Mutating a minibinder against bacterial formiminotetrahydrofolate cyclodeaminase

The starting design is a 68-residue minibinder that lays its first two helices against the target, a bacterial formiminotetrahydrofolate cyclodeaminase.

Starting design: SERRRRLFAQLSALYEILMRQDVEAPDVKSVMDDVNDAYSDLENGADLDEIGRRAAALAARVERIKNR

Target: MDSRITDYSCNEFARQLSDKVSVPGGGGAAALVGALSMALCSMAGNFTVGKKKYAQYEDELKAILKEADDIRVALLDLVEEDAKMFEPLSKAYSIPKDDPDRNEKLQKATLDALVPPMEMMRMIKRVIELLERMEKIGSVIMVSDVGCGATLAEAALKSASLNVFINTRSLTDKDKALEFESEADAILKEYSQRAAIVFENVDRRLRQ

Here is the predicted structure of the unmutated complex.
């Protein structure tokens, strides 16, 4: 079939996610939320570009918008890429335990399944960086959308990390597992806090 | 103060209405800029009577745009 999960209506995506189906799942949800977070940053930027008050930031805003468009599309592509990893992993778990090829095939499928959530984390790290900048240079009336984007990015980052760790715990190659976990932990530790700070800054401004 | 919070809410509501118009139309862009300026000035401690007068004038301009 040529239908993509991201071609579903929002209603259908949420219904499928809630149902007894294997995809989309938590990884797909994380990628979608990350894309929505990036879209909120883009929205703030689009309502800032071309305004006389913000003219000093025009080139930077255009650069942010261009990168944000690419990241949004890439995160949406990752919904599909994450879903594609389910079938090989499911098949590998179905191999009889006495099959001599089982472990090798399961390990390969697990490694493949780690690629999308790791890429989600790397992209969401960048989403958070762009939101930090938009909070500082974007239109003041759009700041609530930047704050909304920040808390969505934090949630997406944490959700993607769970999809990394559930797979690394199944790896027999402990050096490779540590490699993935170390990168995921470093991103999670720094950027969860940075996203929360953006939200707190916006929240404080709105409560003044 | 309650008045300050209501002025923020009013300016935000006007901006939301404008975002649903043809945002590239010069009259819409002009009013959006003026709403943004009033919001910024209010955030920076501008006189509430002054912001109130600006918000009322902006509301009238938004109504004309909305009803055309």
């Amino acid at each position: 079939m040529d239908s993509r999960i991201t071609d579903y209506s929002c209603n259908e995506f949420a219904r499928q996610l809630s149902d007894k189906v294997s995809v989309p799942g938590g990884g797909g949800a994380a990628a979608l939320v990350g894309a929505l977070s990036m879209a909120l940053c883009s929205m703030a930027g689009n309502f800032t570009v071309g305004k006389k008050k913000y003219a000093q930031y025009e080139d930077e805003l255009k650069a942010i918008l261009k990168e944000a468009d690419d990241i949004r599309v890439a995160l949406l592509d990752l919904v599909e890429e994450d879903a594609k990893m389910f079938e090989p992993l499911s098949k590998a778990y179905s191999i009889p335990k006495d099959d001599p090829d089982r472990n090798e095939k399961l390990q390969k499928a697990t490694l493949d399944a780690l690629v999308p959530p790791m890429e989600m984390m790397r992209m969401i790290k960048r989403v958070i960086e762009l939101l930090e900048r938009m909070e500082k240079i974007g239109s003041v009336i759009m700041v609530s959308d930047v704050g909304c984007g920040a808390t969505l990015a934090e949630a997406a980052l944490k959700s993607a990390s769970l999809n990394v760790f559930i797979n690394t715990r199944s790896l027999t190659d402990k050096d490779k597992a540590l490699e993935f976990e170390s990168e995921a932990d470093a991103i999670l530790k720094e950027y969860s806090q940075r996203a929360a700070i953006v939200f707190e800054n916006v929240d404080r401004r709105l409560r003044q | 103060s309650e008045r300050r919070r209501r002025l923020f809410a009013q300016l935000s509501a006007l901006y939301e209405i404008l975002m649903r118009q043809d945002v590239e139309a010069p009259d819409v862009k002009s009013v959006m800029d003026d709403v943004n300026d009033a919001y910024s000035d209010l955030e920076n401690g501008a006189d509430l009577d002054e912001i109130g007068r600006r918000a009322a004038a902006l509301a009238a301009r938004v109504e004309r745009i909305k009803n055309r």

Binder M19 and M32 rest on target F47, while binder Y15 and Y39 cover target I141. Around this hydrophobic center, binder D33, D37 and E43 form salt bridges with target K51, K53 and R205, respectively. All structures and effects here are computed, and none is confirmed by experiment. Each mutant is made from the template, the best design so far, and mutations always refer to the binder.

1. Problem: In binder helix 2, N36 hydrogen-bonds to target Y54 and S139, and E43 pairs with target R205. Can N36Y/E43Q be regarded as beneficial for engagement of the target? Solution: No, it is predicted to be detrimental. The mutant has no reliable placement, so the cause is uncertain: tyrosine may crowd a small polar site, and glutamine gives up a negative charge.

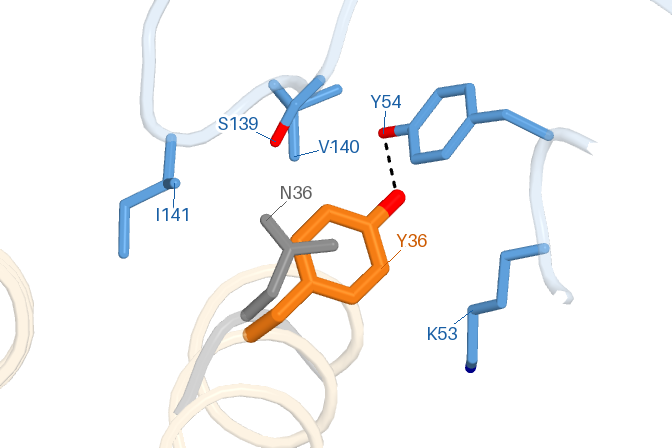
N36Y, with the old side chain gray, the new one orange, and target K53, Y54, S139, V140 and I141 blue. Only one of the repeated predictions is pictured each time, with dashes for its possible hydrogen bonds; only those that persist from model to model count as bonds in the text.

2. Problem: Binder M19, in helix 1, rests on target F47, while binder F8 and K29 only graze target Q208 and K51. True or false: relative to the template, F8M/M19K/K29S would favor binding. Solution: True, as modelled, and this becomes the template. K19 keeps the contact with target F47 and adds a salt bridge to target D145, S29 hydrogen-bonds to target K51, and M8 brushes target R205. Lysine's hydrocarbon stem and charged tip plausibly suit this spot, though no mutation can be credited alone.

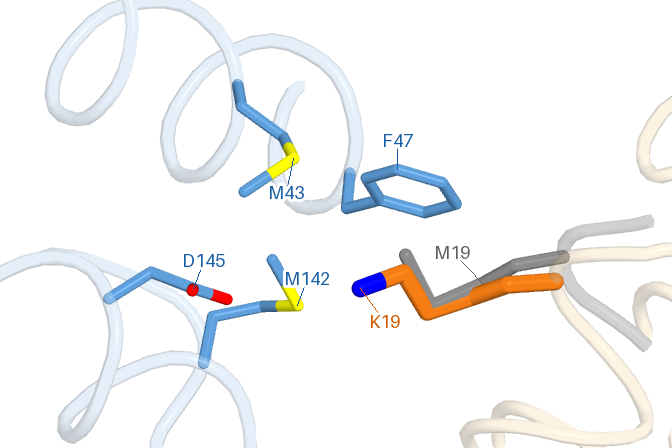
M19K with target M43, F47, M142 and D145.

3. Problem: Binder Y15 lies on target I141 and M142, N36 hydrogen-bonds to target Y54, S139 and the I141 backbone, and E43 pairs with target R205. Does Y15V/N36E/E43Y compromise recognition of the target? Solution: Yes, predicted recognition is compromised. No convincing complex emerges, perhaps because ring packing, amide hydrogen bonds and a charge pair are disturbed together.

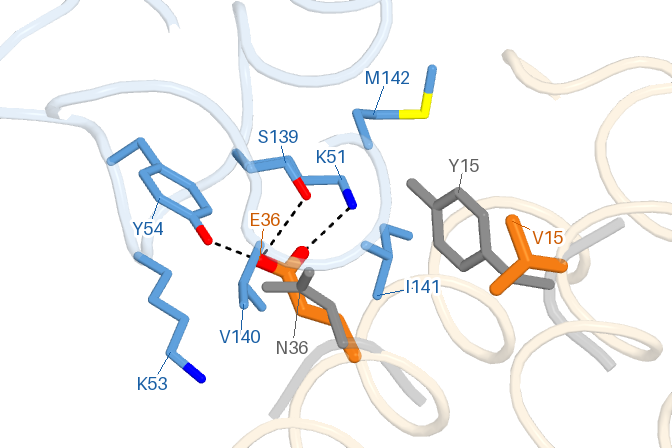
N36E and Y15V with target Y54, S139, I141, M142 and their neighbors.

4. Problem: Binder S12, in helix 1, just reaches target I141, and D37, in helix 2, pairs with target K53. Would S12E/D37V tighten or loosen the grip on the target? Solution: Loosen it, by prediction. The binding mode is unresolved, but a charge beside isoleucine and the removal of an acid facing lysine could both be costly.

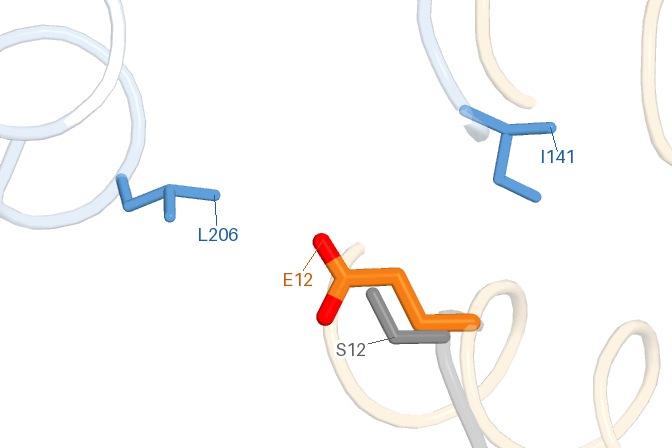
S12E with target I141 and L206.

5. Problem: Binder L11 grazes target I141, Y39 covers target V140 and I141, and E43 pairs with target R205. Could you advise whether L11V/Y39F/E43D weakens or strengthens the grip? Solution: It weakens the predicted grip and leaves no dependable contacts to inspect. All three mutations trim a side chain, so reach may matter even when the chemistry is similar.

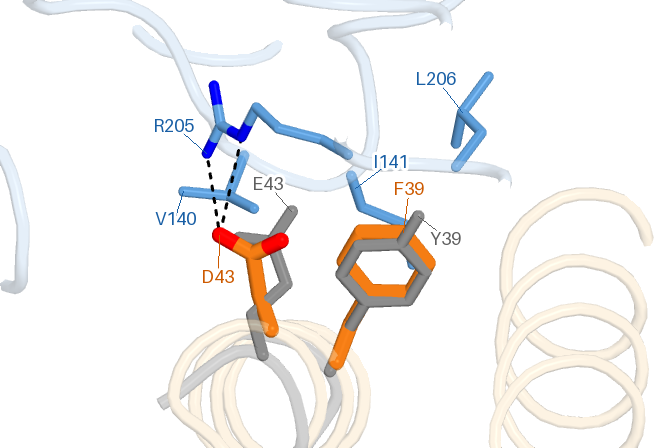
Y39F and E43D with target V140, I141, R205 and L206.

6. Problem: In binder helix 1, R5 skims target R207 and Q208, and Y15 lies on target I141 and M142. Gain, loss or no change from R5M/Y15R? Solution: A large predicted loss. The mutant cannot be placed with confidence. Arginine probably makes a poor substitute for a ring on this hydrophobic patch, although R5M may contribute.

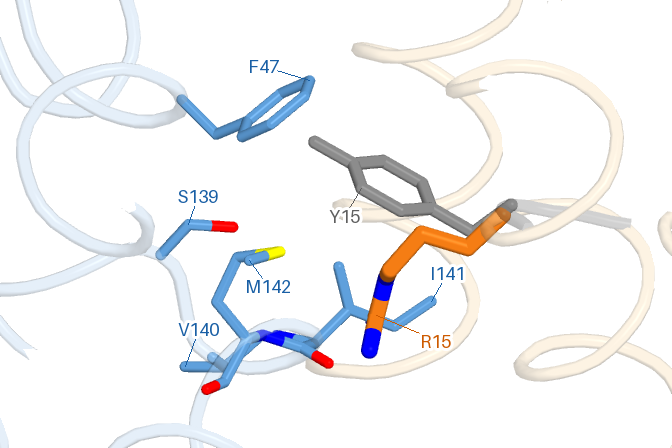
Y15R, laid onto the template's pose, with target F47, S139, V140, I141 and M142.

7. Problem: In binder helix 2, M32 rests on target F47 and D33 pairs with target K51. Can M32F/D33E be regarded as beneficial for engagement? Solution: No, it is computed to be detrimental. The placement is again uncertain; a rigid ring or a longer acid may fit poorly here.

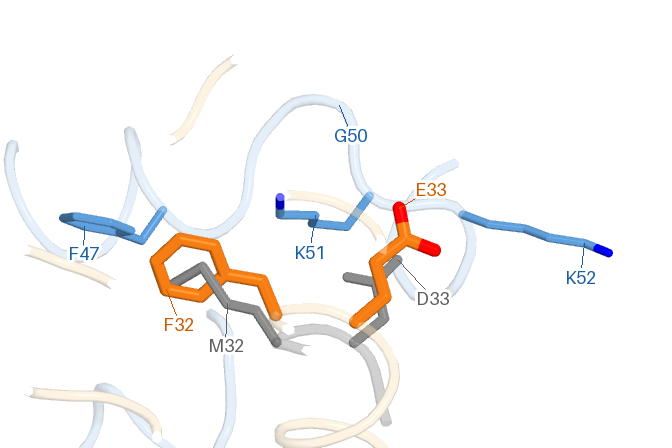
D33E and M32F with target F47, G50, K51 and K52.

8. Problem: Binder Y15 lies on target I141 and M142, while S40, in helix 2, hardly reaches target K53 and V140. True or false: relative to the template, Y15W/S40F would favor binding. Solution: True in the prediction, and both mutations are carried forward. W15 spans target F47, K51, I141 and M142, and F40 settles against target K53 and Y54. Binder D41 gains a salt bridge to target K53, while binder R4 and S29 lose their hydrogen bonds. The larger aromatic side chains likely bury more nonpolar surface, including the lysine stems.

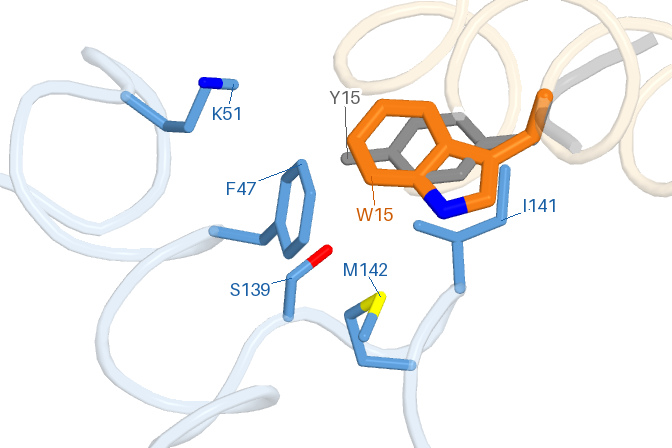
Y15W with target F47, K51, S139, I141 and M142.

9. Problem: In binder helix 1, M8 has no lasting target contact and S12 just reaches target I141. Does M8F/S12M compromise recognition? Solution: No, predicted recognition improves, and this becomes the template. M12 nestles against target I141, while the restored F8 finds no steady partner. Binder D33 shifts its salt bridge from target K51 to K52 and also hydrogen-bonds to that residue's backbone. Added hydrophobic cover is a plausible reason, but neither mutation is tested alone.

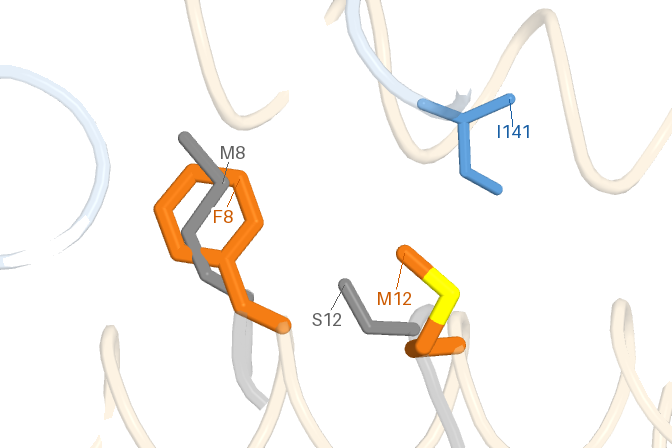
S12M and M8F with target I141.

10. Problem: Binder W15 spans target F47, K51, I141 and M142, and F40 meets target K53 and Y54. Would W15Y/F40S tighten or loosen the grip? Solution: Loosen it greatly, as modelled. Y15 holds only target I141, S40 scarcely meets the target, and binder D33 returns from target K52 to K51. This reversal supports the value of the aromatic pair without separating its members.

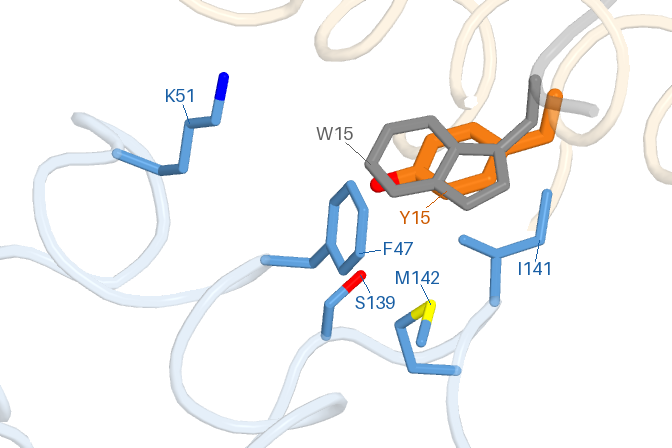
W15Y with target F47, K51, S139, I141 and M142.

11. Problem: In binder helix 2, D34 and D41 form salt bridges with target K52 and K53, respectively. Could you advise whether D34N/D41Y weakens or strengthens the grip? Solution: It sharply weakens the predicted grip. N34 has no steady partner, and Y41 only brushes target K53. Removing two negative charges opposite a lysine-rich loop is the likely cost.

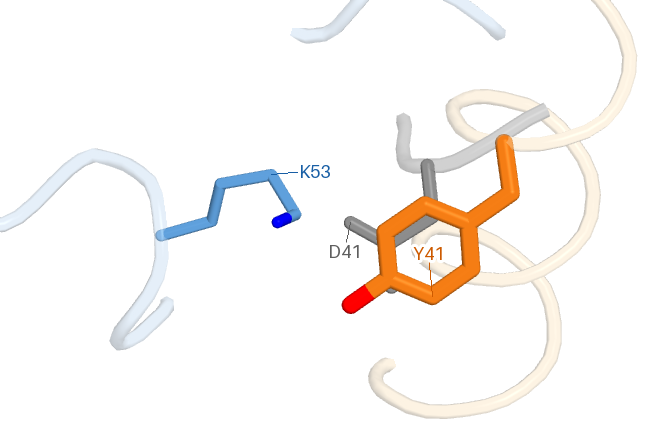
D41Y with target K53.

12. Problem: Binder R5 hydrogen-bonds to the backbone of target Q208, M32 rests on target F47, and D34 pairs with target K52. Gain, loss or no change from R5M/M32L/D34M? Solution: A predicted loss. M5 leans on target Q208 without the hydrogen bond, L32 leaves target F47 and grazes target K51, and M34 makes no lasting contact. Any of the three lost interactions could be responsible.

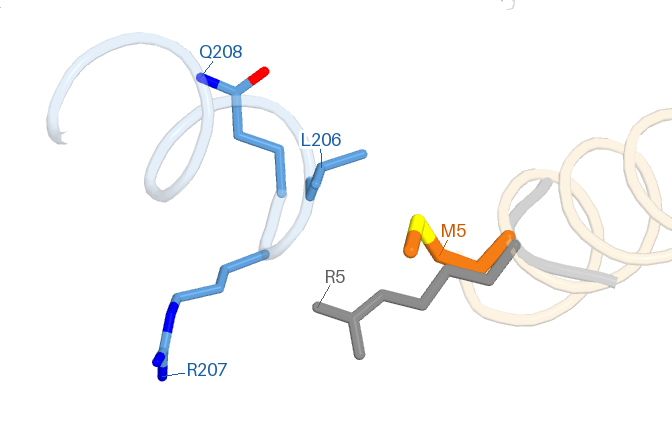
R5M with target L206, R207 and Q208.

13. Problem: Binder R5 hydrogen-bonds to the target Q208 backbone, while E43 lies against target V140 and pairs with target R205. Can R5Q/E43Y be regarded as beneficial for engagement? Solution: No, it is expected to be detrimental. Q5 keeps the backbone bond. Y43 contacts target V140 and Q208 but offers target R205 only a hydrogen bond, probably a poor exchange for a salt bridge. Binder D33 also lets go of target K52.

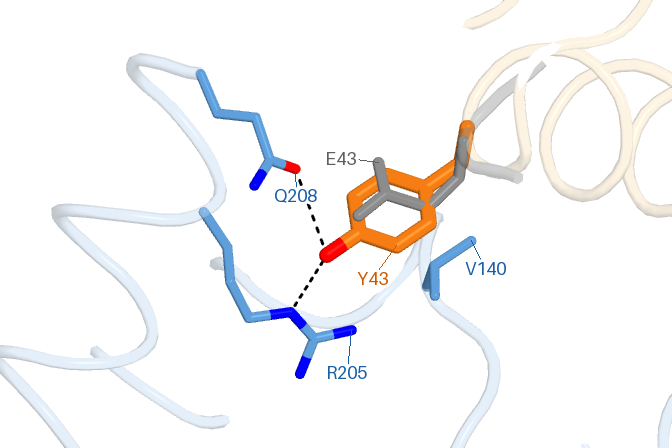
E43Y with target V140, R205 and Q208.

14. Problem: Binder L11 grazes target I141, Y39 covers target V140 and I141, and F40 meets target K53 and Y54. True or false: relative to the template, L11H/Y39L/F40Y would favor binding. Solution: False; it is predicted to disfavor binding strongly. H11 has no steady contact, L39 retains only target I141, and Y40 keeps the same partners. Binder W15 also loses its packing against target K51, and binder K19 against target F47, suggesting a poorer fit across the interface.

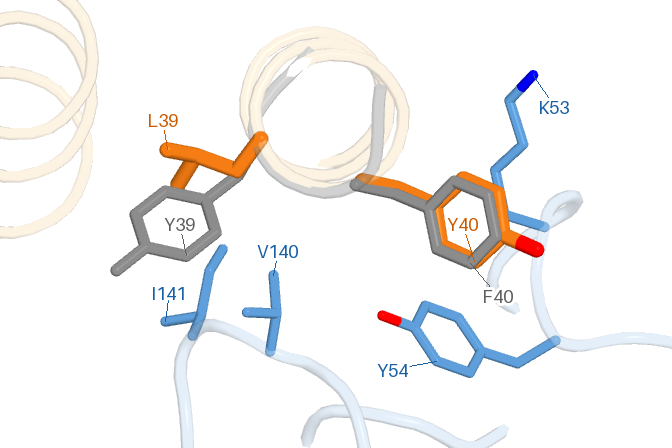
F40Y and Y39L with target K53, Y54, V140 and I141.

15. Problem: Binder V23, in a loop, skims target F47, and D41 pairs with target K53. Does V23L/D41E compromise recognition? Solution: Yes, predicted recognition is severely compromised. Yet L23 now rests on target F47, and E41 keeps the salt bridge while lying along target K53. Binder D33 trades target K52 for K51, but the contacts do not explain so large a loss.

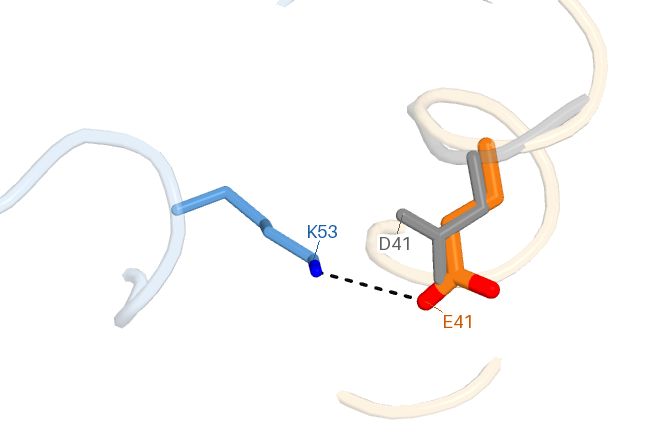
D41E with target K53.

The best design is mutant 9, which has a confidently modelled interface and is predicted to bind far better than the start. It carries S12M/Y15W/M19K/K29S/S40F, with position 8 back at its original phenylalanine.

Final design: SERRRRLFAQLMALWEILKRQDVEAPDVSSVMDDVNDAYFDLENGADLDEIGRRAAALAARVERIKNR

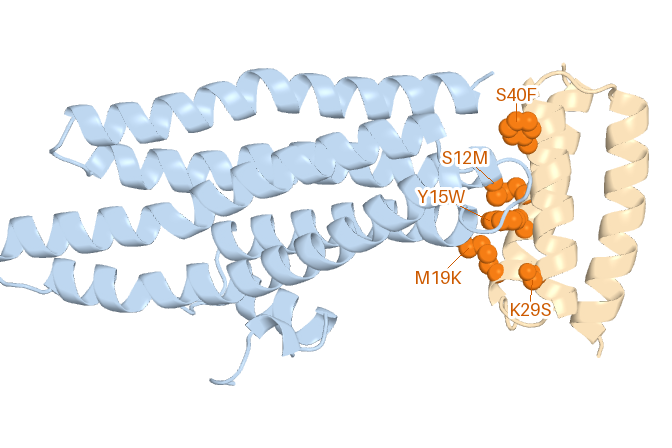
The final complex, with the target pale blue, the binder pale orange and side chains that differ from the start as orange spheres.

The predictions favor broad hydrophobic cover of target F47, V140, I141 and M142. On the binder, that means tryptophan at 15, methionines at 12 and 32, tyrosine at 39 and the long stem of lysine at 19, with phenylalanine at 40 extending the cover to target K53 and Y54. Around this center they favor aspartates at binder 33, 34, 37 and 41 facing target K51 to K53, asparagine at 36 for target S139, and glutamate at 43 for target R205.

Because the mutations come in groups, the cautions for single positions are inferences. The predictions argue against smaller or charged side chains at binder 15, shrinking 39 or 40, an acid at 12, a bulky or acidic residue at 36, and neutralizing the acids of helix 2. Even mutants with conservative swaps, such as D33E, D41E or E43D, fare worse, so keeping a charge does not guarantee keeping the predicted fit.